Client: A methionine sits on one of the strands of my target, a BON domain-containing protein from Nitrogeniibacter, and my 82-residue minibinder lies across it.

Target: MNTRLAYAAVLVTTAAAFGLARPVSAGDAGSFYRMAMSEAAADAAIKGKVEAVLAMERTLHGTDILVDVKGGVILLSGEVDTAGQRDKAGRLASGVEGVKKVMNELMVGEHG

Starting binder: ERRRSRRARRLAPIIIQLYARRIAELRTNPKFSDPRTIRRLLRRLERRLERIPRRAPPDVRAVVSAAVGRAIRAIRSILRKI

A model of the two together, with the target as the first chain:
Amino acid sequence: MNTRLAYAAVLVTTAAAFGLARPVSAGDAGSFYRMAMSEAAADAAIKGKVEAVLAMERTLHGTDILVDVKGGVILLSGEVDTAGQRDKAGRLASGVEGVKKVMNELMVGEHG
Amino acid sequence: ERRRSRRARRLAPIIIQLYARRIAELRTNPKFSDPRTIRRLLRRLERRLERIPRRAPPDVRAVVSAAVGRAIRAIRSILRKI
Repeated sequence: MNTRLAYAAVLVTTAAAFGLARPVSAGDAGSFYRMAMSEAAADAAIKGKVEAVLAMERTLHGTDILVDVKGGVILLSGEVDTAGQRDKAGRLASGVEGVKKVMNELMVGEHG
Repeated sequence: ERRRSRRARRLAPIIIQLYARRIAELRTNPKFSDPRTIRRLLRRLERRLERIPRRAPPDVRAVVSAAVGRAIRAIRSILRKI
């Protein structure tokens, strides 16, 4: 797949998710659509597994960690109490099968 | 090393989309109730988004900048209201 075409298709779809820009579709839209739906099913499975491993970890009880997955890339966001919890969540997420990258955007609370 | 750099560049549209979905969720999901936590998250995401166009391949940089700009405008809209 052409990298430029992949960038354009994903970025147009991303803009539409905000409701701020009209989707603009050209060329290979049908092929991208089918590929995106297949990725969504795989991403849902990865999300469930990551959520399960985080929920099973007792040192993360009481934390409010939000998980999102797209194309095997995981976004962790929210607030935890310690840097150890942030790092542990990132390590656990990266260990799940199918994960390509973990974006650990967890913030360590200074007010908790 | 070059292989990891190329993979990071291929993942940029996915990263932007993940950030965009989180930002949109903050606007509508009542689970996000603490304005201080929301503000800290949004400021962090804004800084991450601002760096993406510089690392994008030159032939898609304009499209990437436009998408990032929309996401940053959404962040700033939320920040004005909380």

Consultant: That is the target's Met103. The binder's first helix covers it and nearby Leu75, while the second offers arginines to the target's Glu79 and Glu105. The structures and binding effects here may be believable, but all are computed, not measured.

Client: What does L18K+R44F do to the binder?

Consultant: It is expected to hurt badly, and no reliable binding mode emerges. Binder Leu18 nestles among the target's Val73, Leu75 and Met103, where lysine would probably bury a charge. Phenylalanine also cannot keep binder Arg44's salt bridge to target Glu105.

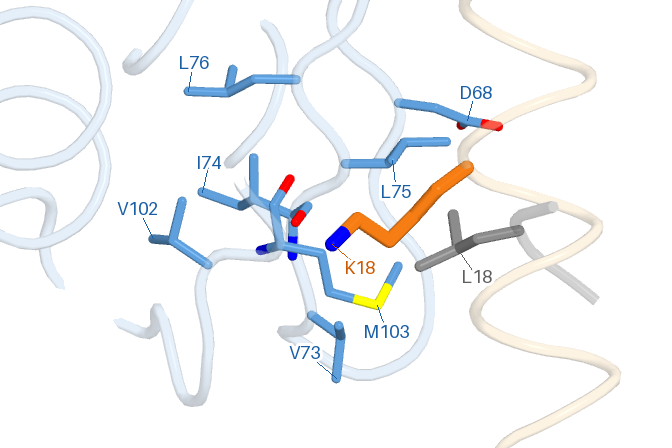
L18K, laid onto the earlier pose near target Val73, Leu75 and Met103, with the old side chain gray, the new orange and target residues blue. Here and below, any dashes link polar atoms that lie close in one sampled model; the discussion ignores those that don't recur across predictions.

Client: And L11I+L18F?

Consultant: This too is expected to hurt greatly, leaving the placement uncertain. Binder Leu11 rests against target Lys101. Both replacements are hydrophobic, so shape may be the issue, perhaps a ring too bulky for Leu18's space.

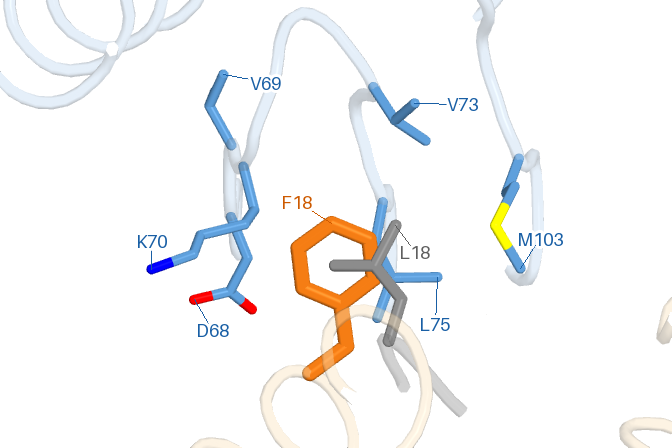
L18F beside target Val73, Leu75 and Met103.

Client: What about R9K+Q17H+I23H+A24R?

Consultant: Expect it to hurt severely. Binder Arg9 hydrogen-bonds through backbone to target Tyr7, Gln17 only grazes the target, and Ile23 and Ala24 meet target Phe18. Polar replacements may suit that ring poorly, but the mutant has no dependable pose to check.

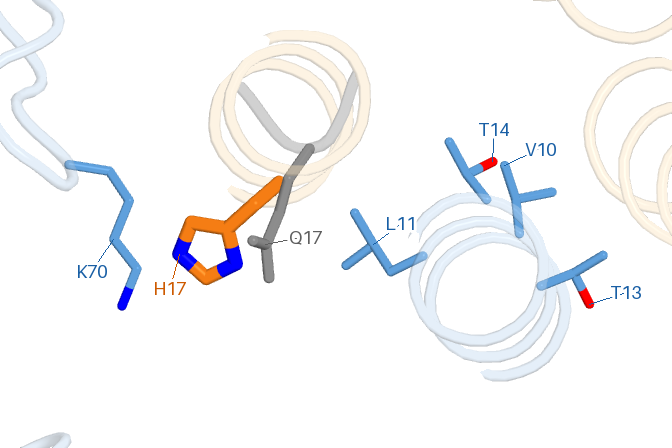
Q17H near target Val10, Thr13 and Lys70.

Client: How does Q17Y+A67L fare?

Consultant: It is expected to hurt. Binder Tyr17 now leans on target Thr13, Thr14 and Lys70, and Leu67 reaches target Leu11, Thr14 and Ala15, where alanine made no lasting contact. The added contacts do not explain the setback.

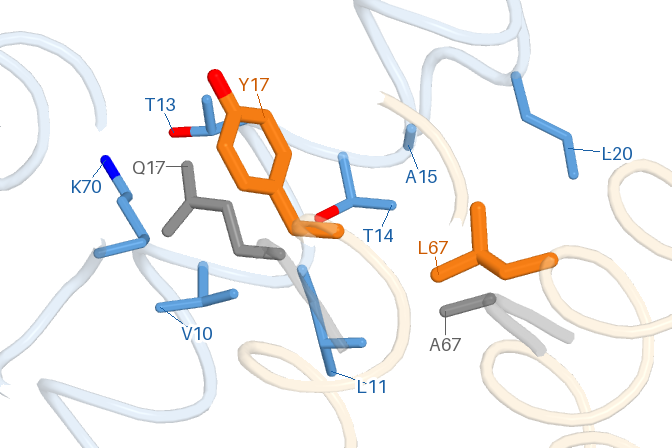
Q17Y+A67L with target Leu11, Thr13, Thr14, Ala15 and Lys70.

Client: And L41M+A74E?

Consultant: This pair is expected to help, and becomes the current lead. Binder Met41 keeps leucine's contact with target Met107 but not Ser77, while Glu74 still touches target Phe18. Binder Arg44 gains a hydrogen bond to target Asn104's backbone, and Thr37 loses one to target Glu79. Flexible methionine may let the second helix settle better, though neither mutation is tested alone.

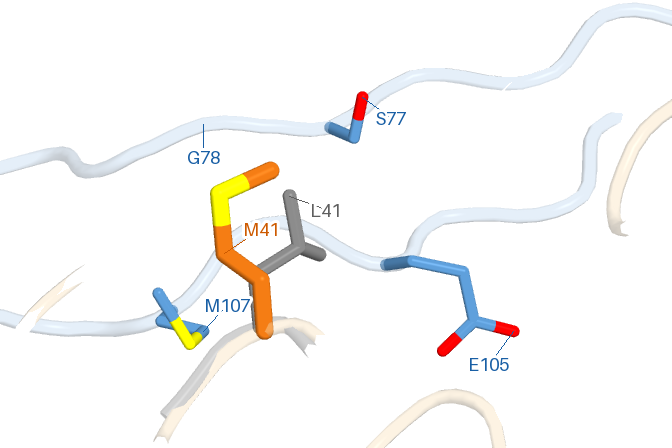
L41M among target Ser77, Gly78, Glu105 and Met107.

Client: Building on that, L11H+K31H?

Consultant: It is expected to hurt a great deal. Binder His11 sits more fully against target Lys101, but His31 trades lysine's salt bridge with target Asp64 for contact with Leu66. Binder Leu18 and Tyr19 both lose target Met103, and Glu25 nears the like-charged target Asp68. Those indirect changes may be the cost.

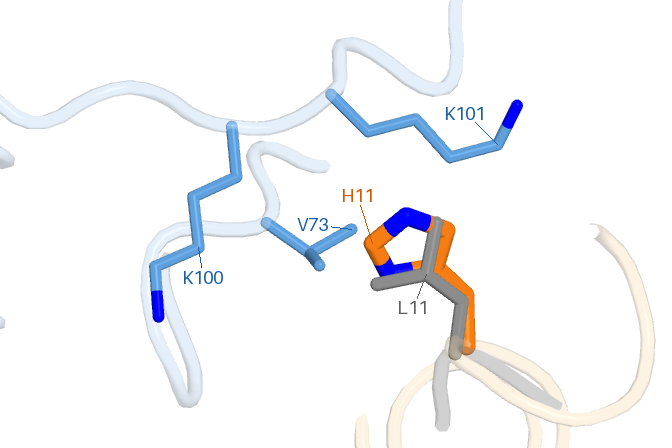
L11H near target Val73, Lys100 and Lys101.

Client: What of L18T+R40E+R44E+V64F?

Consultant: These are expected to hurt heavily, with no trustworthy complex. Binder Arg40 and Arg44 pair with target Glu79 and Glu105, so glutamates would probably turn attraction into repulsion. Threonine offers less hydrophobic surface than Leu18, and phenylalanine adds bulk where Val64 meets target Tyr7.

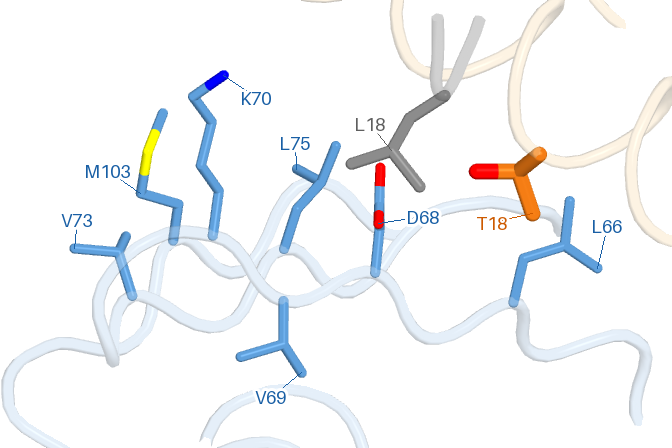
L18T facing target Val73, Leu75 and Met103.

Client: And R22K+A24E+K31F+R40I?

Consultant: The mutant is expected to hurt sharply and cannot be placed reliably. Binder Lys31 and Arg40 give up the charges that pair with target Asp64 and Glu79. Lysine may not reproduce Arg22's hydrogen bond to target Ser77, and Glu24 brings charge near target Phe18.

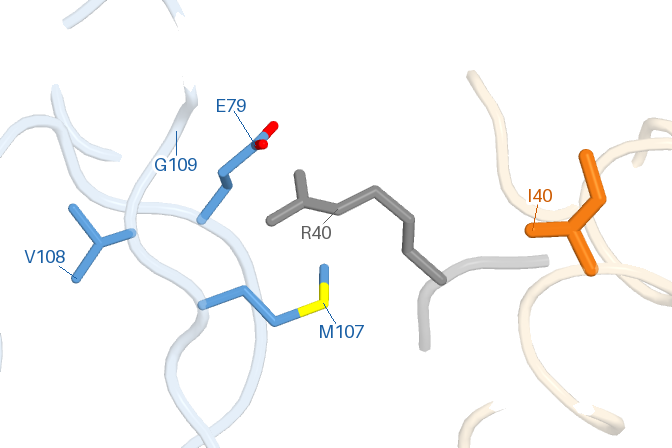
R40I, laid onto the earlier pose near target Glu79, Met107 and Val108.

Client: How about A24I+R40N?

Consultant: It is expected to hurt. Binder Ile24 fits more closely against target Ala17 and Phe18. Asn40 still touches target Met107 but loses arginine's salt bridge to Glu79 and hydrogen bond to Val108's backbone, suggesting that length and charge matter there.

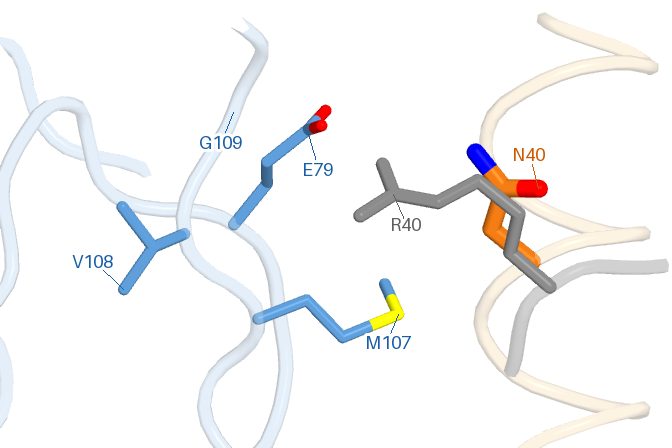
R40N beside target Glu79, Met107 and Val108.

Client: What happens with R70M+E74W?

Consultant: Little difference is expected, so the current lead stays. The binder shifts: Met70 meets target Ala9 and Val10, where arginine made only glancing contacts, and Trp74 leaves target Phe18 for Thr3, Ala6, Tyr7 and Val10. Binder Leu18 loses target Met103, possibly cancelling any gain.

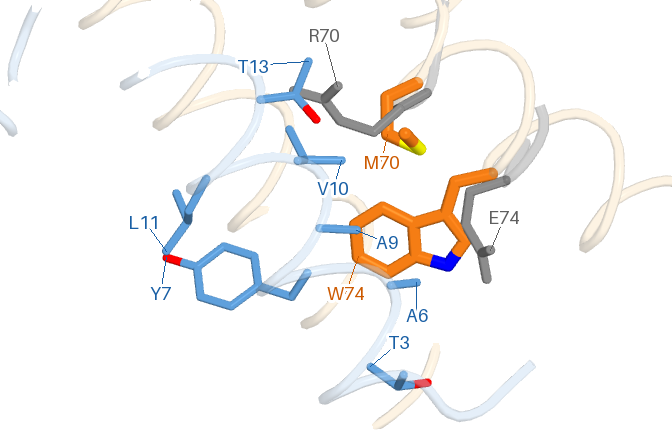
R70M+E74W with target Thr3, Ala6, Tyr7, Ala9 and Val10.

Client: And I16N+R21E?

Consultant: It is expected to hurt markedly, and no convincing pose forms. Binder Arg21 has a salt bridge with target Asp68, which glutamate would probably repel. Asparagine also puts a polar group where binder Ile16 touches target Val10.

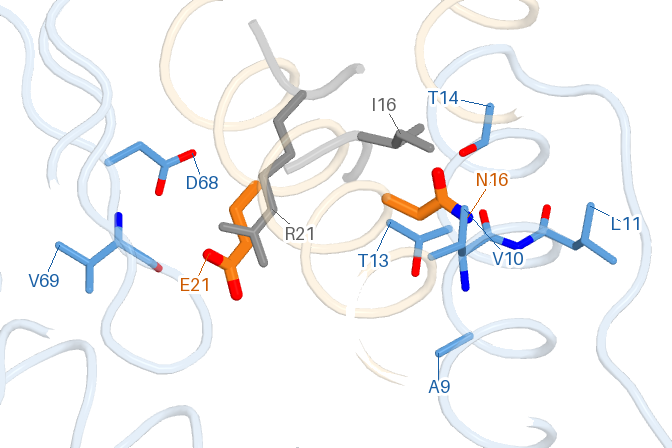
I16N+R21E, laid onto the earlier pose near target Val10, Asp68 and Val69.

Client: What about E25A+A67Q?

Consultant: These are expected to help, and both carry into the current lead. Neither new residue holds a steady contact, but the binder shifts. Its Arg22 takes over the salt bridge to target Asp68 from Arg21, Phe32 reaches target Asp64, and Met41 reaches target Gly78. Removing an acid near Asp68 might contribute, though direct contacts do not explain the gain.

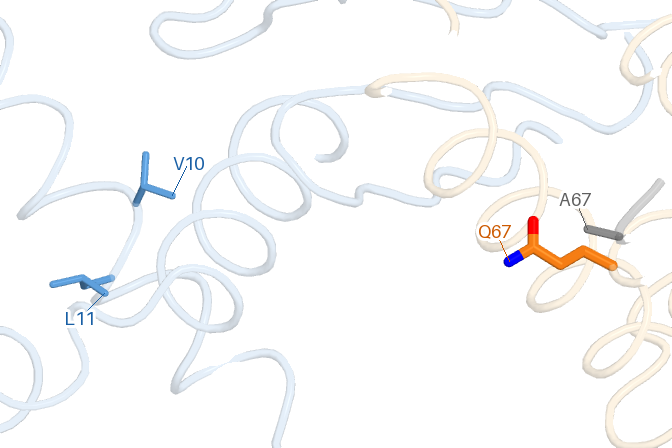
A67Q near target Val10 and Leu11.

Client: From there, P13F+I16V+R44K+K81A?

Consultant: This set is also expected to help, making it the current lead. Binder Lys44 keeps the salt bridge to target Glu105 while losing arginine's hydrogen bond to its backbone. Binder Tyr19 now rests against Glu105, and Arg10 pairs with target Glu39, despite nearing Lys100. The other mutated positions make no lasting contact. Replacing proline may steady the first helix, but no mutation can be credited alone.

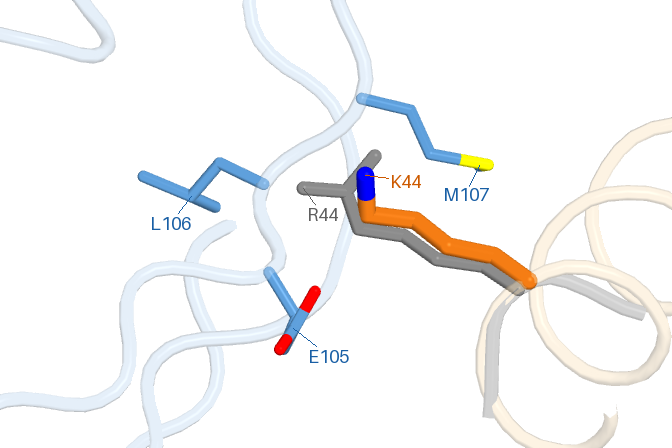
R44K near target Glu105 and Met107, with the old binder laid onto the new pose.

Client: And L18Y+K31V?

Consultant: It is expected to hurt badly, with the binding mode unresolved. Tyrosine would push a ring and hydroxyl into binder Leu18's hydrophobic niche, probably a poor fit. Valine also shortens binder Lys31, which now touches target Leu66.

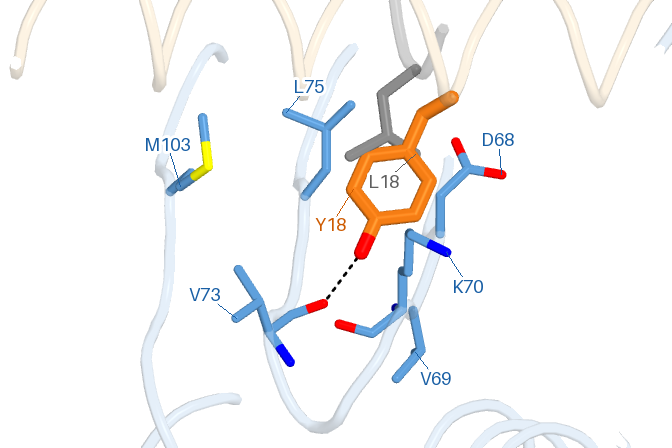
L18Y among target Val73, Leu75 and Met103.

Client: How does L11Y+I15F+R22K+F32L do?

Consultant: Expect it to hurt greatly; its position is too uncertain to interpret. Binder Leu11 only brushes the target, but Ile15 touches target Met103, Arg22 spans Leu66, Leu75 and Asp68, and Phe32 covers Asp64 and Leu66. Keeping charge or hydrophobicity may not suffice when shapes change.

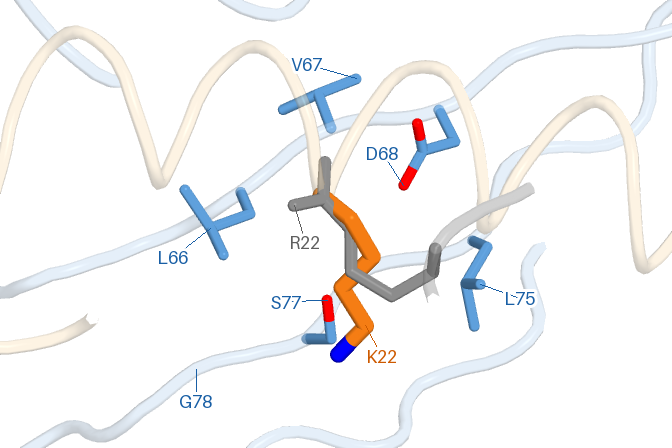
R22K, laid onto the earlier pose near target Leu66, Asp68 and Leu75.

Client: What about R10S+R22Y+R40L+K44N?

Consultant: It is expected to hurt severely. The binder shifts, and its Ser10, Leu40 and Asn44 lose steady contact, forfeiting salt bridges to target Glu39, Glu79 and Glu105. Binder Tyr22 meets target Leu75, Ser77 and Glu105, while Arg21 regains target Asp68. That probably cannot replace so much charge pairing.

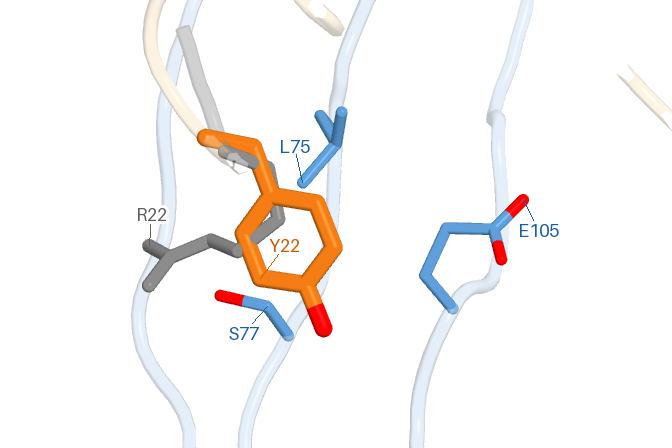
R22Y near target Leu75, Ser77 and Glu105, with the old binder laid onto the new pose.

Client: And Y19Q+R21L+F32V+K44Y?

Consultant: These are expected to hurt substantially, leaving no credible arrangement. Binder Tyr19 covers target Leu75 and Met103 and hydrogen-bonds to Glu105, a dual role glutamine probably cannot fill. Also gone are the binder side chains that hydrogen-bond to target Val69's backbone, pair with Glu105, and lay a ring on Leu66.

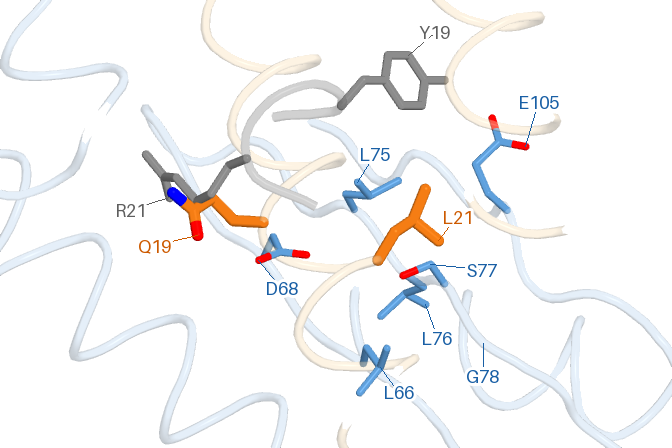
R21L+Y19Q, laid onto the earlier pose near target Asp68, Leu75 and Glu105.

Client: What of Y19R+K44R?

Consultant: The pair is expected to hurt a lot, again without a reliable pose. Binder Arg44 paired with target Glu105 in earlier leads, so suspicion falls on replacing Tyr19's ring with a charge over target Leu75 and Met103.

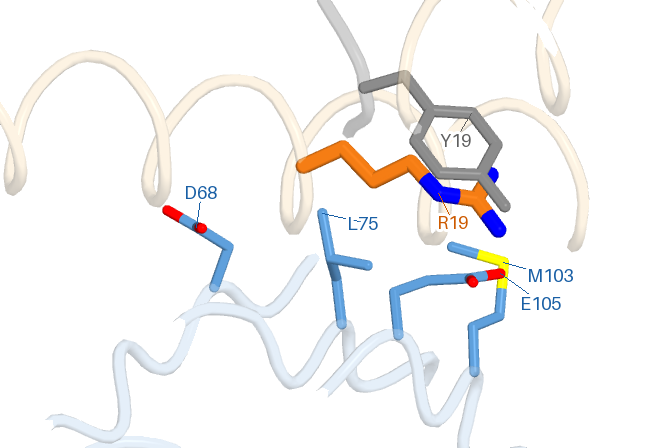
Y19R, laid onto the earlier pose near target Leu75, Met103 and Glu105.

Client: And R10Y+Q17E+R21Y+R22D?

Consultant: It is expected to hurt heavily, and no placement is dependable. Binder Glu17 might suit target Lys70, which glutamine touches, but Asp22 would probably repel target Asp68. The tyrosines replace arginines that bond to target Glu39 and Val69's backbone.

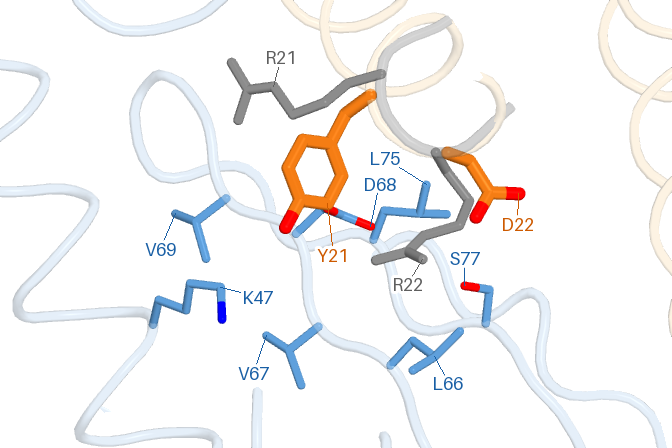
R21Y+R22D, laid onto the earlier pose near target Leu66, Asp68 and Val69.

Client: Which design comes out best?

Consultant: The one carrying P13F+I16V+E25A+L41M+R44K+A67Q+A74E+K81A. It is predicted to bind far better than the start, with a confidently modelled interface.

Final binder: ERRRSRRARRLAFIIVQLYARRIAALRTNPKFSDPRTIRRMLRKLERRLERIPRRAPPDVRAVVSAQVGRAIREIRSILRAI

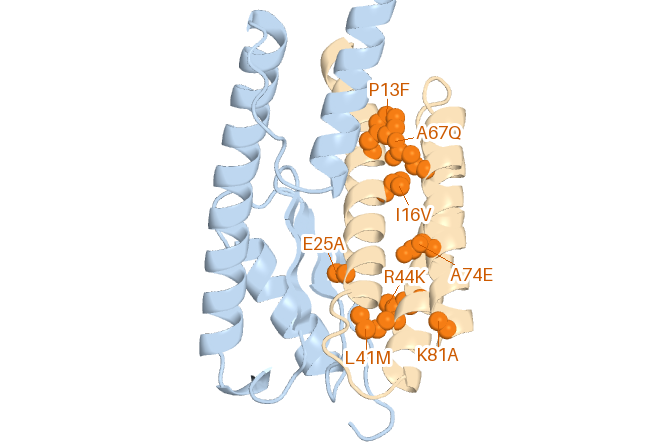
The final complex, with the target pale blue, the binder pale orange and side chains differing from the start as orange spheres.

Client: So what does this target want?

Consultant: The predictions favor a hydrophobic center on the target's strands: binder Leu18 against Val73, Leu75 and Met103, flanked by Ile14, Ile15 and Tyr19, whose hydroxyl can reach target Glu105. Binder Phe32 covers target Leu66, and Met41 meets target Met107.

Around that, they favor long, positive binder side chains: Arg10 for target Glu39, Arg22 for Asp68, Arg40 for Glu79, and Lys44 and Arg48 for Glu105, with Arg21 bonding to target Val69's backbone.

They disfavor aromatic or polar replacements for binder Leu18, losing Tyr19, and neutralizing or reversing those charges, although these mutations always come in combinations. Extra contact with the target's N-terminal stretch brings no predicted gain.